Client: How does a nanobody grip a surface where acidic side chains, which prefer water, lie among greasy and aromatic ones? My target is the chaperone modulatory protein CbpM from Gammaproteobacteria.

Target sequence: MEQASMNTTLSLQLTLEECCQLVEAPSASLVEMVEYGIVDPGGSAPRDWRFDSVALGRLRRAVRLQRELELDWQAVAVALDLLDEVGRLRAENESLRRRLLRFMEY

Starting nanobody: EVQLVESGGGVVQPGGSLRLSCAASGFAFGYAAMAWYRQAAGIERELIASIRSDGSTDYVDSVKGRFTISRDNSENTMYLQMNSLRAEDTGLYYCARIRYALRTASYWGQGTLVTVSS

Predicted starting complex, target first:
């Protein structure tokens, strides 16, 4: 309850224009990133969109990948999904390894 | 907060029809690819129909010609019209926001149960 209230009070709500400035990308690129599901802002039309801090972080990752690998936005979306899956699998592997070590200690 | 709420499930005879609805909120629905998934008991969820923001659609072979996915961007709602229902169509039907390139779901609804039985 208290954490949800504090998160709501402290949450960033950036406009499309503000995100474009912060990640140094044109608005057409951010619209494509929304269409490919890289981020999902609140609001119906681009002028009404609001991005929180999690969305901003994802936009920064996407722009960095696009620049470093010279990918189109569809390929960036694929790359981000694969990286998320690798991270999930690595975390699961580490969890299972820790469980095995605890079992061996007894 | 993203919400996807399915409705329209129920019990129906073989050969019957149902129309499922998915009310969406908390994201730019008009710019999102959406899909219906189906889960039968003991089986993984399977994508059965998808619809892009421009209205273009895709279906798996087992439902092609019987099911129709559609969307109303002004109402933030997606639909699944199911005709000529068969016993094997029984299952829990989920609305999903999907990532277009991989057809992987980023958000799920709670599901609506469809039972096709004599």
């Amino acid at each position: 309850m208290e954490q949800a209230s504090m998160n709501t009070t402290l949450s960033l709500q950036l406009t499309l224009e503000e995100c474009c400035q912060l990640v140094e990308a044109p608005s057409a690129s951010l619209v494509e990133m929304v269409e490919y599901g890289i981020v999902d802002p609140g609001g119906s039309a681009p002028r009404d969109w609001r991005f929180d801090s999690v969305a901003l972080g994802r936009l920064r990752r996407a722009v960095r990948l696009q620049r470093e690998l010279e990918l189109d936005w569809q390929a960036v979306a694929v790359a981000l999904d694969l990286l998320d899956e690798v991270g999930r699998l690595r975390a699961e592997n580490e969890s299972l390894r820790r469980r095995l070590l605890r079992f061996m200690e007894y | 907060e993203v919400q996807l709420v399915e409705s329209g499930g129920g019990v129906v005879q073989p050969g019957g029809s149902l129309r499922l609805s998915c009310a969406a909120s908390g994201f730019a629905f008009g710019y999102a690819a959406m899909a219906w998934y189906r889960q039968a008991a003991g089986i993984e969820r399977e994508l059965i129909a998808s619809i892009r923001s421009d209205g273009s659609t895709d279906y798996v072979d087992s439902v092609k010609g019987r099911f129709t996915i559609s969307r109303d961007n002004s109402e933030n709602t997606m639909y699944l019209q199911m005709n000529s229902l068969r016993a094997e169509d029984t299952g829990l039907y989920y609305c999903a926001r999907i990532r277009y390139a991989l057809r992987t779901a980023s958000y799920w609804g709670q599901g609506t149960l469809v039972t096709v039985s004599s």

Consultant: Every structure and binding outcome we discuss is a computed prediction, not a measurement. Numbering runs sequentially along each chain and follows no antibody scheme.

At the start, the binder's CDR1 loop rests Ala28 and Tyr31 against target Trp49. In its CDR3 loop, Arg97 and Arg99 form salt bridges with target Asp40 and Asp81 respectively, and Leu102 lies against target Val78 and Asp81. Each round mutates the best nanobody so far, the parent.

Client: What happens with arginine 97 to glutamate and tyrosine 100 to glutamate, both in CDR3?

Consultant: Computed binding goes down sharply, and no reliable pose emerges. Besides pairing with target Asp40, Arg97 hydrogen-bonds to the backbone of target Val34, while Tyr100 only grazes target Tyr36. Repulsion from Asp40 is a plausible cause, though neither mutation is isolated.

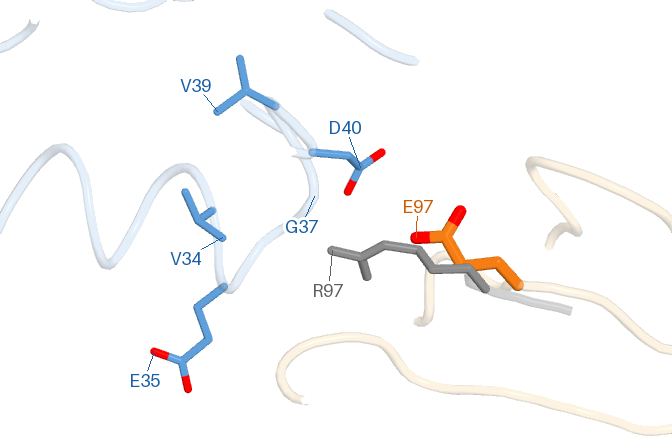
Arginine 97 to glutamate near target Val34 and Asp40, with the old side chain gray, the new one orange and target residues blue. These views use one predicted model apiece and draw its polar contacts as dashes; the text follows the consensus of the predictions, so the two can differ.

Client: And tyrosine 31 to glutamate with tyrosine 100 to lysine?

Consultant: That is a far poorer predicted binder, with no dependable placement. The parent's Tyr31 lies against target Val31, Glu35, Pro46 and Trp49. Glutamate probably suits this patch badly, bringing charge to nonpolar groups and another acid.

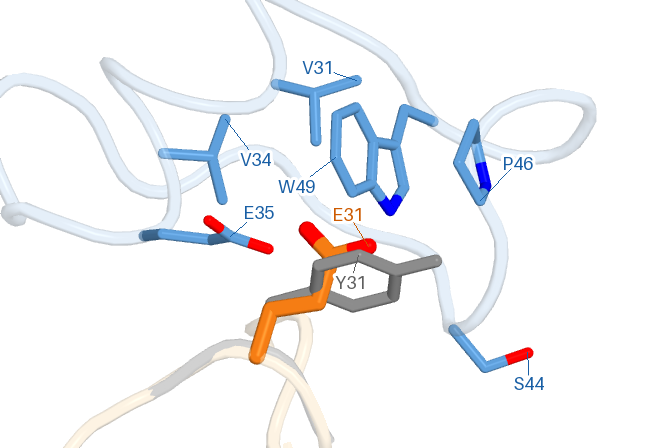
Tyrosine 31 to glutamate, laid onto the parent's pose, near target Glu35 and Trp49.

Client: What about alanine 33 to tyrosine in CDR1, with isoleucine 98 to leucine and alanine 101 to glycine in CDR3?

Consultant: Computed binding goes up, and this becomes the parent. Tyr33 reaches target Glu35 and Tyr36, where alanine has no steady contact, while Leu98 and Gly101 only brush the target. Binder Arg97 and Tyr100 gain hydrogen bonds to the backbone of target Glu35 and Tyr36 respectively, and Tyr100 meets target Gln74. The three mutations share the credit.

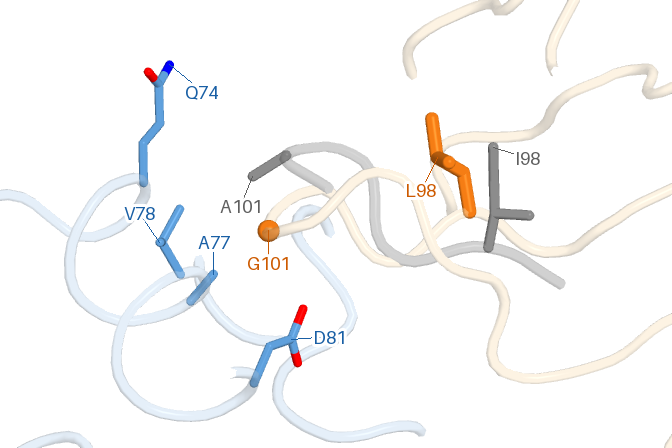
Alanine 101 to glycine and isoleucine 98 to leucine, with target Gln74, Val78 and Asp81.

Client: Next is alanine 28 to serine, tyrosine 33 to leucine and glycine 101 to alanine.

Consultant: The result is a poorer predicted binder. Ser28 adds hydrogen bonds to target Gly43, Ser44 and Trp49, and Ala101 settles against target Val78. However, Leu33 contacts target Glu35 without reaching Tyr36, and binder Tyr100 loses its backbone bond to that tyrosine. New hydrogen bonds may bring little when they replace bonds to water.

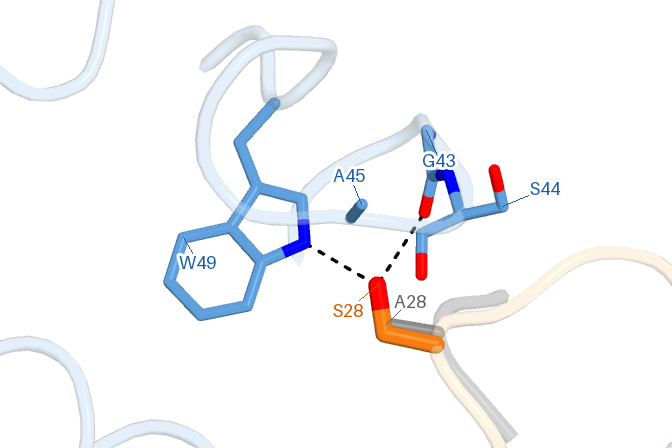
Alanine 28 to serine beside target Gly43, Ser44 and Trp49.

Client: How do tyrosine 31 to aspartate and arginine 99 to asparagine fare?

Consultant: Computed binding goes far down, leaving the pose uncertain. The mutations remove a ring that covers target Val31, Pro46 and Trp49, and a charge that pairs with target Asp81 and Asp84. Either loss could matter.

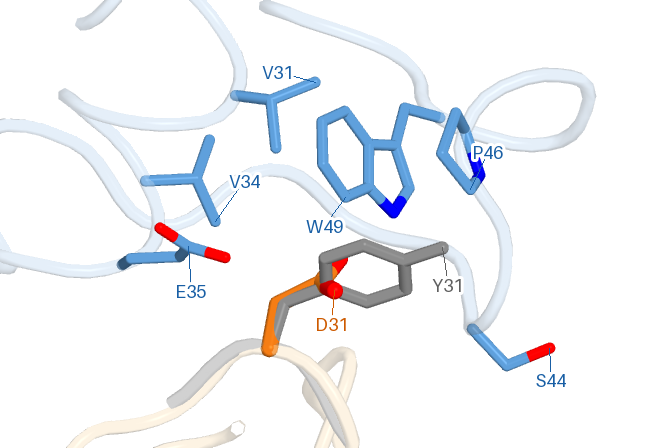
Tyrosine 31 to aspartate, laid onto the parent's pose, near target Val31, Pro46 and Trp49.

Client: And glycine 101 to phenylalanine with serine 106 to asparagine, both in CDR3?

Consultant: This is a better predicted binder and the new parent. Where glycine hardly reaches the target, Phe101 fits against target Tyr36, Gln74, Ala77 and Val78. Asn106 has no steady contact, so burying the ring is an attractive explanation, though unproven. The pose also shifts: binder Arg99 pairs with target Glu85 and Tyr100 leans on target Glu35, while binder Tyr33 loses its packing and Arg97 its bond to target Val34.

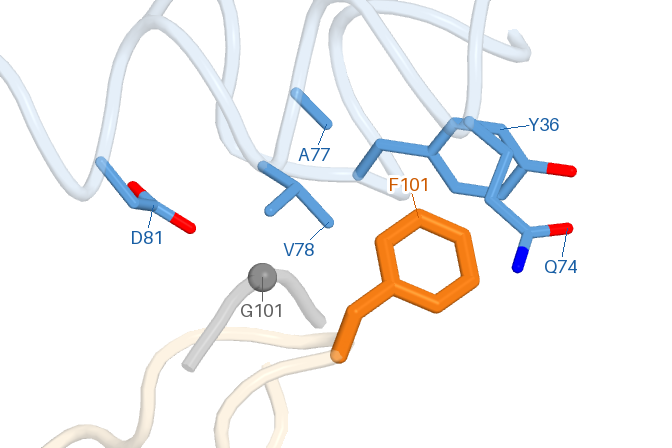
Glycine 101 to phenylalanine among target Tyr36, Gln74, Ala77 and Val78.

Client: What of alanine 32 to glycine in CDR1, aspartate 58 to glutamate in CDR2, and asparagine 106 to serine?

Consultant: Computed binding goes down steeply. None of these positions has a steady contact in the parent, and afterwards Ser106 merely skims target Asp40. The effect looks indirect: binder Arg99, Tyr100 and Phe101 lose target Glu85, Glu35 and Tyr36 respectively, although hydrogen bonds to the target backbone return elsewhere.

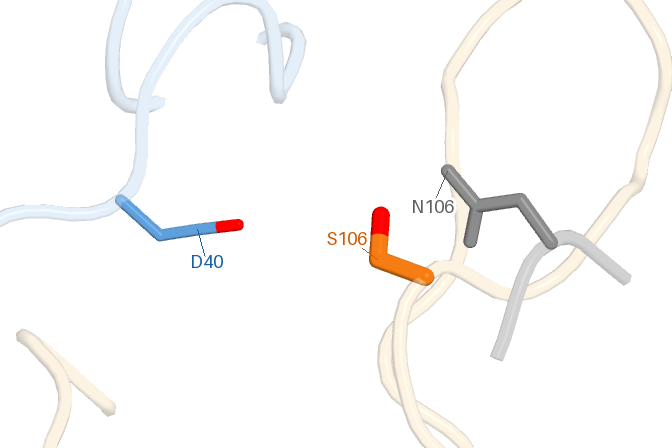
Asparagine 106 to serine near target Asp40.

Client: Suppose the round has only alanine 32 to glycine and asparagine 106 to serine?

Consultant: It too is a much poorer predicted binder, losing the same contacts, so the drop does not require the mutation at 58. Glycine may loosen CDR1, or serine may favor the earlier pose.

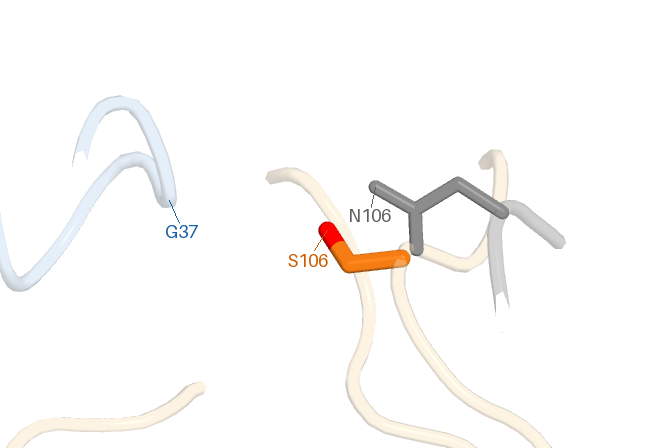
Asparagine 106 to serine near target Gly37.

Client: And alanine 32 to glycine with phenylalanine 101 to glycine?

Consultant: Computed binding goes down. In place of the ring's broad packing, Gly101 only grazes target Val78. Binder Tyr33 regains target Glu35 and Tyr36, while Arg99 loses target Glu85. This resembles the earlier arrangement, which may cushion the loss.

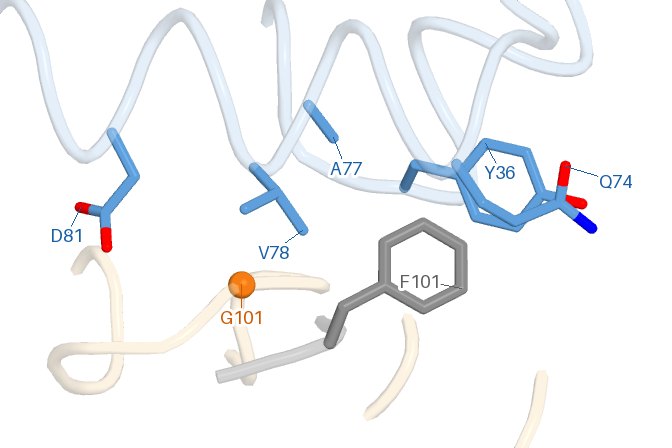
Phenylalanine 101 to glycine beside target Tyr36 and Val78.

Client: What comes of alanine 28 to serine with phenylalanine 101 to alanine?

Consultant: A far poorer predicted binder. Ser28 again adds hydrogen bonds around target Trp49. Ala101 touches target Ala77, Val78 and Asp81 but misses Tyr36 and Gln74. Binder Arg99 trades target Glu85 for Asp81 and nears the like charge of target Arg58. The added bonds apparently cannot offset this.

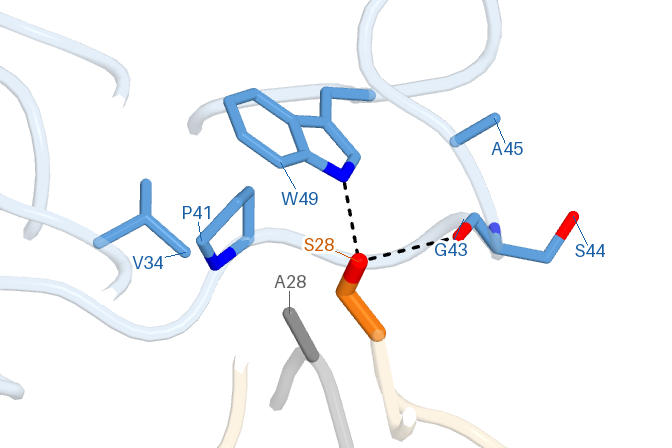
Alanine 28 to serine with target Gly43, Ser44 and Trp49.

Client: How about tyrosine 31 to asparagine, arginine 97 to lysine and tyrosine 100 to isoleucine?

Consultant: Computed binding goes down a long way. Lys97 keeps the salt bridge to target Asp40, but Asn31 scarcely reaches target Val34 and Trp49, and Ile100 holds target Tyr36 without Glu35. Binder Ala28 also leaves target Trp49. Preserving the charge pair seems insufficient when so much packing goes.

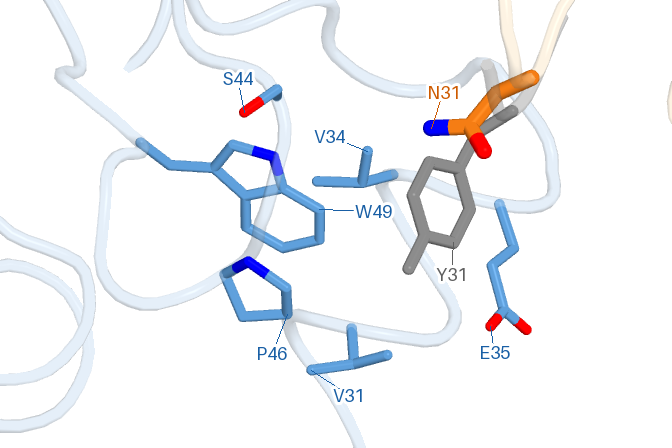
Tyrosine 31 to asparagine near target Val34 and Trp49.

Client: Next is glycine 26 to tyrosine and alanine 28 to isoleucine in CDR1, with arginine 97 to lysine.

Consultant: This is a much poorer predicted binder, without a trustworthy pose. In the parent, Gly26 skims target Pro41 and Ala28 sits on target Trp49, so larger residues may crowd that target loop. Lysine could also contribute.

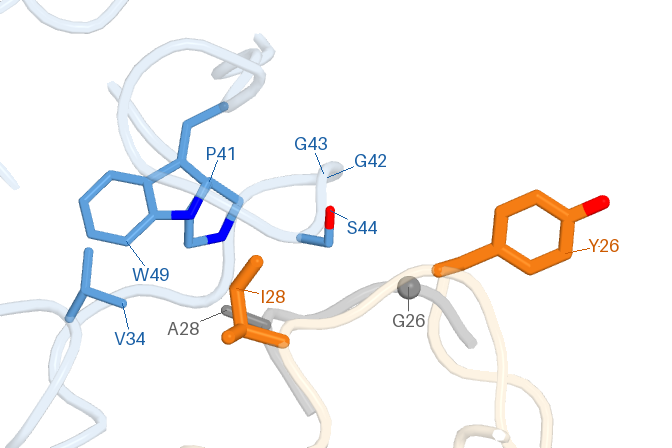
Alanine 28 to isoleucine and glycine 26 to tyrosine near target Pro41 and Trp49.

Client: And tyrosine 31 to methionine, with serine 53 to asparagine in CDR2?

Consultant: Computed binding goes up, and both mutations carry forward. Met31 keeps target Glu35 and Trp49, exchanging target Val31 and Pro46 for Val34. Asn53 hydrogen-bonds to target Glu35, which serine only brushes. A flexible nonpolar chain and a longer hydrogen-bond donor both plausibly suit this mixed patch, but their effects cannot be separated.

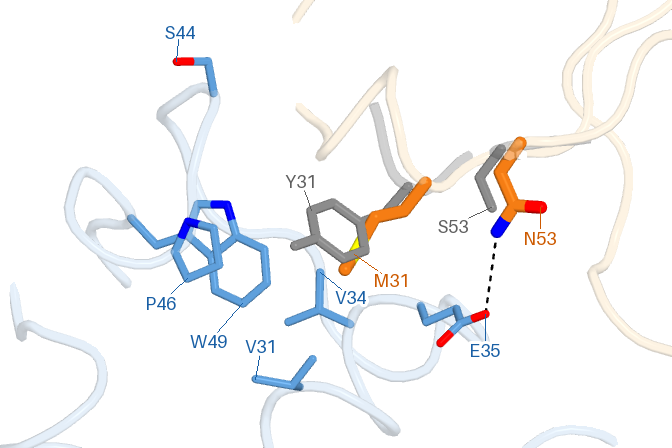
Tyrosine 31 to methionine and serine 53 to asparagine, with target Val34, Glu35 and Trp49.

Client: What do arginine 99 to tyrosine and tyrosine 100 to histidine do?

Consultant: They make a far poorer predicted binder that cannot be placed reliably. The parent's Arg99 lies on target Asp81 and pairs with Glu85, while its Tyr100 hydrogen-bonds to target Glu35 and rests against Tyr36. Tyrosine cannot supply that charge, and histidine may be too short for that bond.

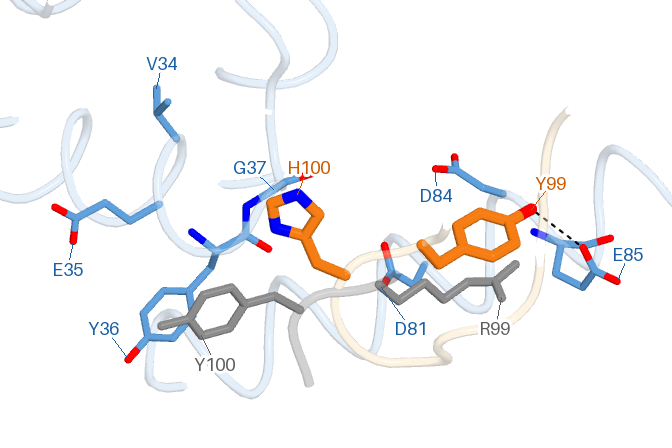
Arginine 99 to tyrosine and tyrosine 100 to histidine, with target Glu35, Tyr36, Asp81 and Glu85.

Client: And phenylalanine 27 to arginine with methionine 31 to valine, both in CDR1?

Consultant: Computed binding goes down heavily, with no clear pose. In the parent, Phe27 lies against target Asp40. Arginine might seem a natural partner for that acid, but the ring may also support the loop, and valine may lack methionine's reach toward target Trp49.

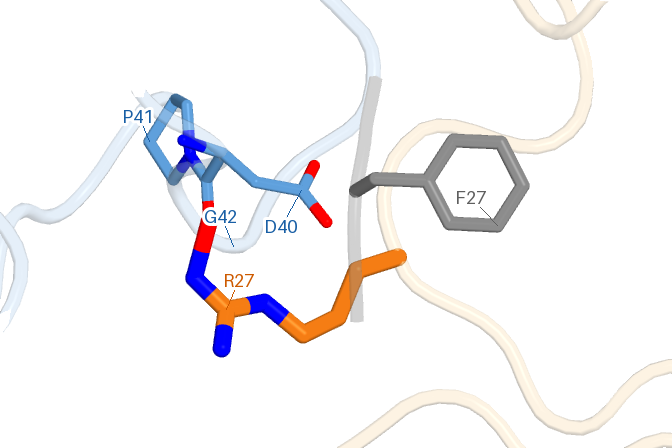
Phenylalanine 27 to arginine beside target Asp40 and Pro41.

Client: What about phenylalanine 101 to tyrosine and asparagine 106 to aspartate?

Consultant: That gives a much poorer predicted binder, its placement unresolved. The added hydroxyl may be awkward to bury near target Ala77 and Val78. Binder Asn106 lightly touches target Asp81 and Arg88 in the parent, so the effect of a negative charge there is unclear.

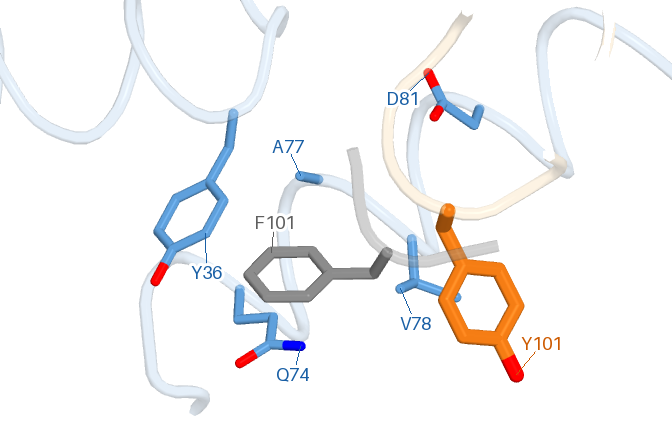
Phenylalanine 101 to tyrosine among target Tyr36, Ala77 and Val78.

Client: And phenylalanine 101 to aspartate with tyrosine 107 to threonine, also in CDR3?

Consultant: Computed binding goes sharply down, and no convincing pose remains. The parent's Tyr107 only grazes target Asp40, so the likelier cause is replacing the well-packed ring at 101 with an acid on a largely nonpolar patch.

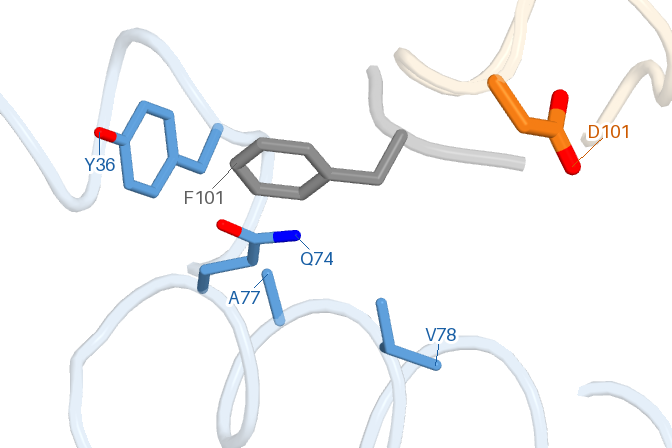
Phenylalanine 101 to aspartate, laid onto the parent's pose, near target Tyr36, Ala77 and Val78.

Client: How does methionine 31 to tyrosine with phenylalanine 101 to alanine turn out?

Consultant: It is a far poorer predicted binder. Tyr31 still covers the patch around target Trp49, but Ala101 barely reaches the ring's former partners. Binder Asn53 and Tyr100 also lose their hydrogen bonds to target Glu35, suggesting that these contacts depend on one another.

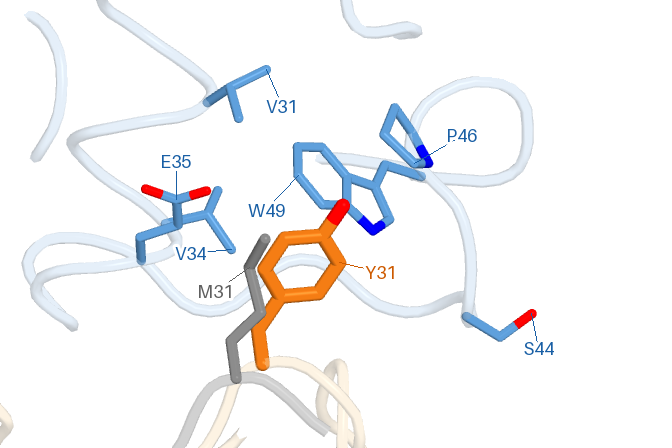
Methionine 31 to tyrosine near target Val34, Glu35, Pro46 and Trp49.

Client: And glycine 26 to aspartate, arginine 99 to valine and phenylalanine 101 to leucine?

Consultant: Computed binding goes down greatly, with the pose in doubt. Asp26 would bring an acid near target Asp40, Val99 cannot form the salt bridge to target Glu85, and Leu101 offers no flat ring to target Tyr36. Any of these could contribute.

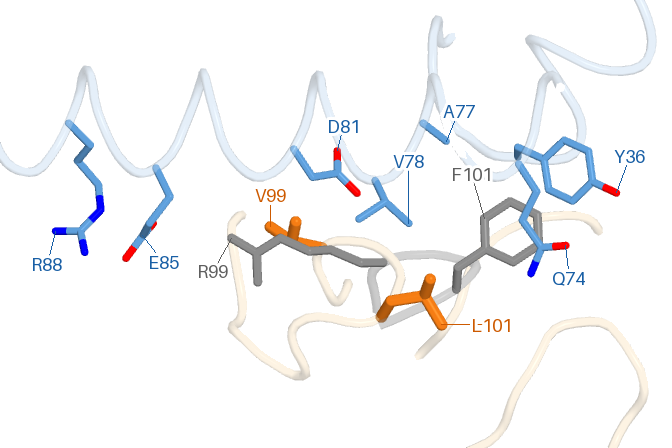
Phenylalanine 101 to leucine and arginine 99 to valine, with target Tyr36, Val78 and Glu85.

Client: Which design comes out best overall?

Consultant: The one from round 13, a far better predicted binder than the start, with a confidently modelled interface. It carries Met31, Tyr33, Asn53, Leu98, Phe101 and Asn106.

Its sequence: EVQLVESGGGVVQPGGSLRLSCAASGFAFGMAYMAWYRQAAGIERELIASIRNDGSTDYVDSVKGRFTISRDNSENTMYLQMNSLRAEDTGLYYCARLRYFLRTANYWGQGTLVTVSS

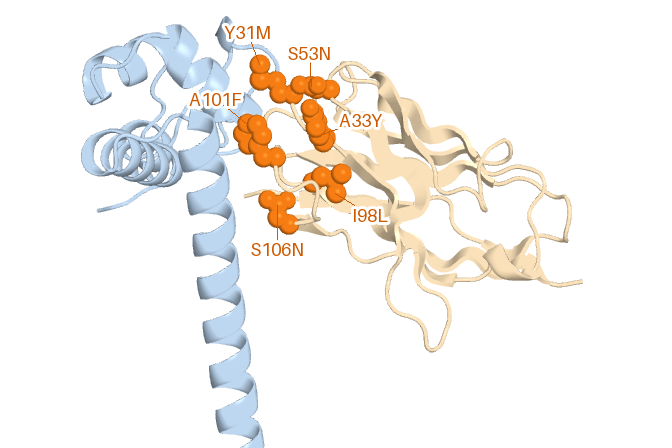
The whole final complex, with the target pale blue, the binder pale orange and side chains that differ from the start as orange spheres.

Client: So what does this target want from a binder?

Consultant: The predictions favor covering two nonpolar patches and giving the nearby acids partners. One patch, target Tyr36, Ala77 and Val78 with neighboring Gln74, takes phenylalanine at binder position 101. The other, around target Val34 and Trp49, takes a small alanine at 28 and a sizeable, mostly nonpolar residue at 31, such as methionine. Binder Leu102 adds packing against target Leu82, and Phe27 against target Asp40.

For the acids, they favor arginines at 97 and 99, facing target Asp40 and Glu85, and hydrogen-bond donors at 53 and 100, facing target Glu35.

They disfavor adding acids to the binding loops, removing those arginines, shrinking 31 or 101, and enlarging 26 or 28. Even binder Ala32 and Asn106, with little direct contact, appear worth keeping. Because every round combines mutations, each of these single-position preferences remains an inference.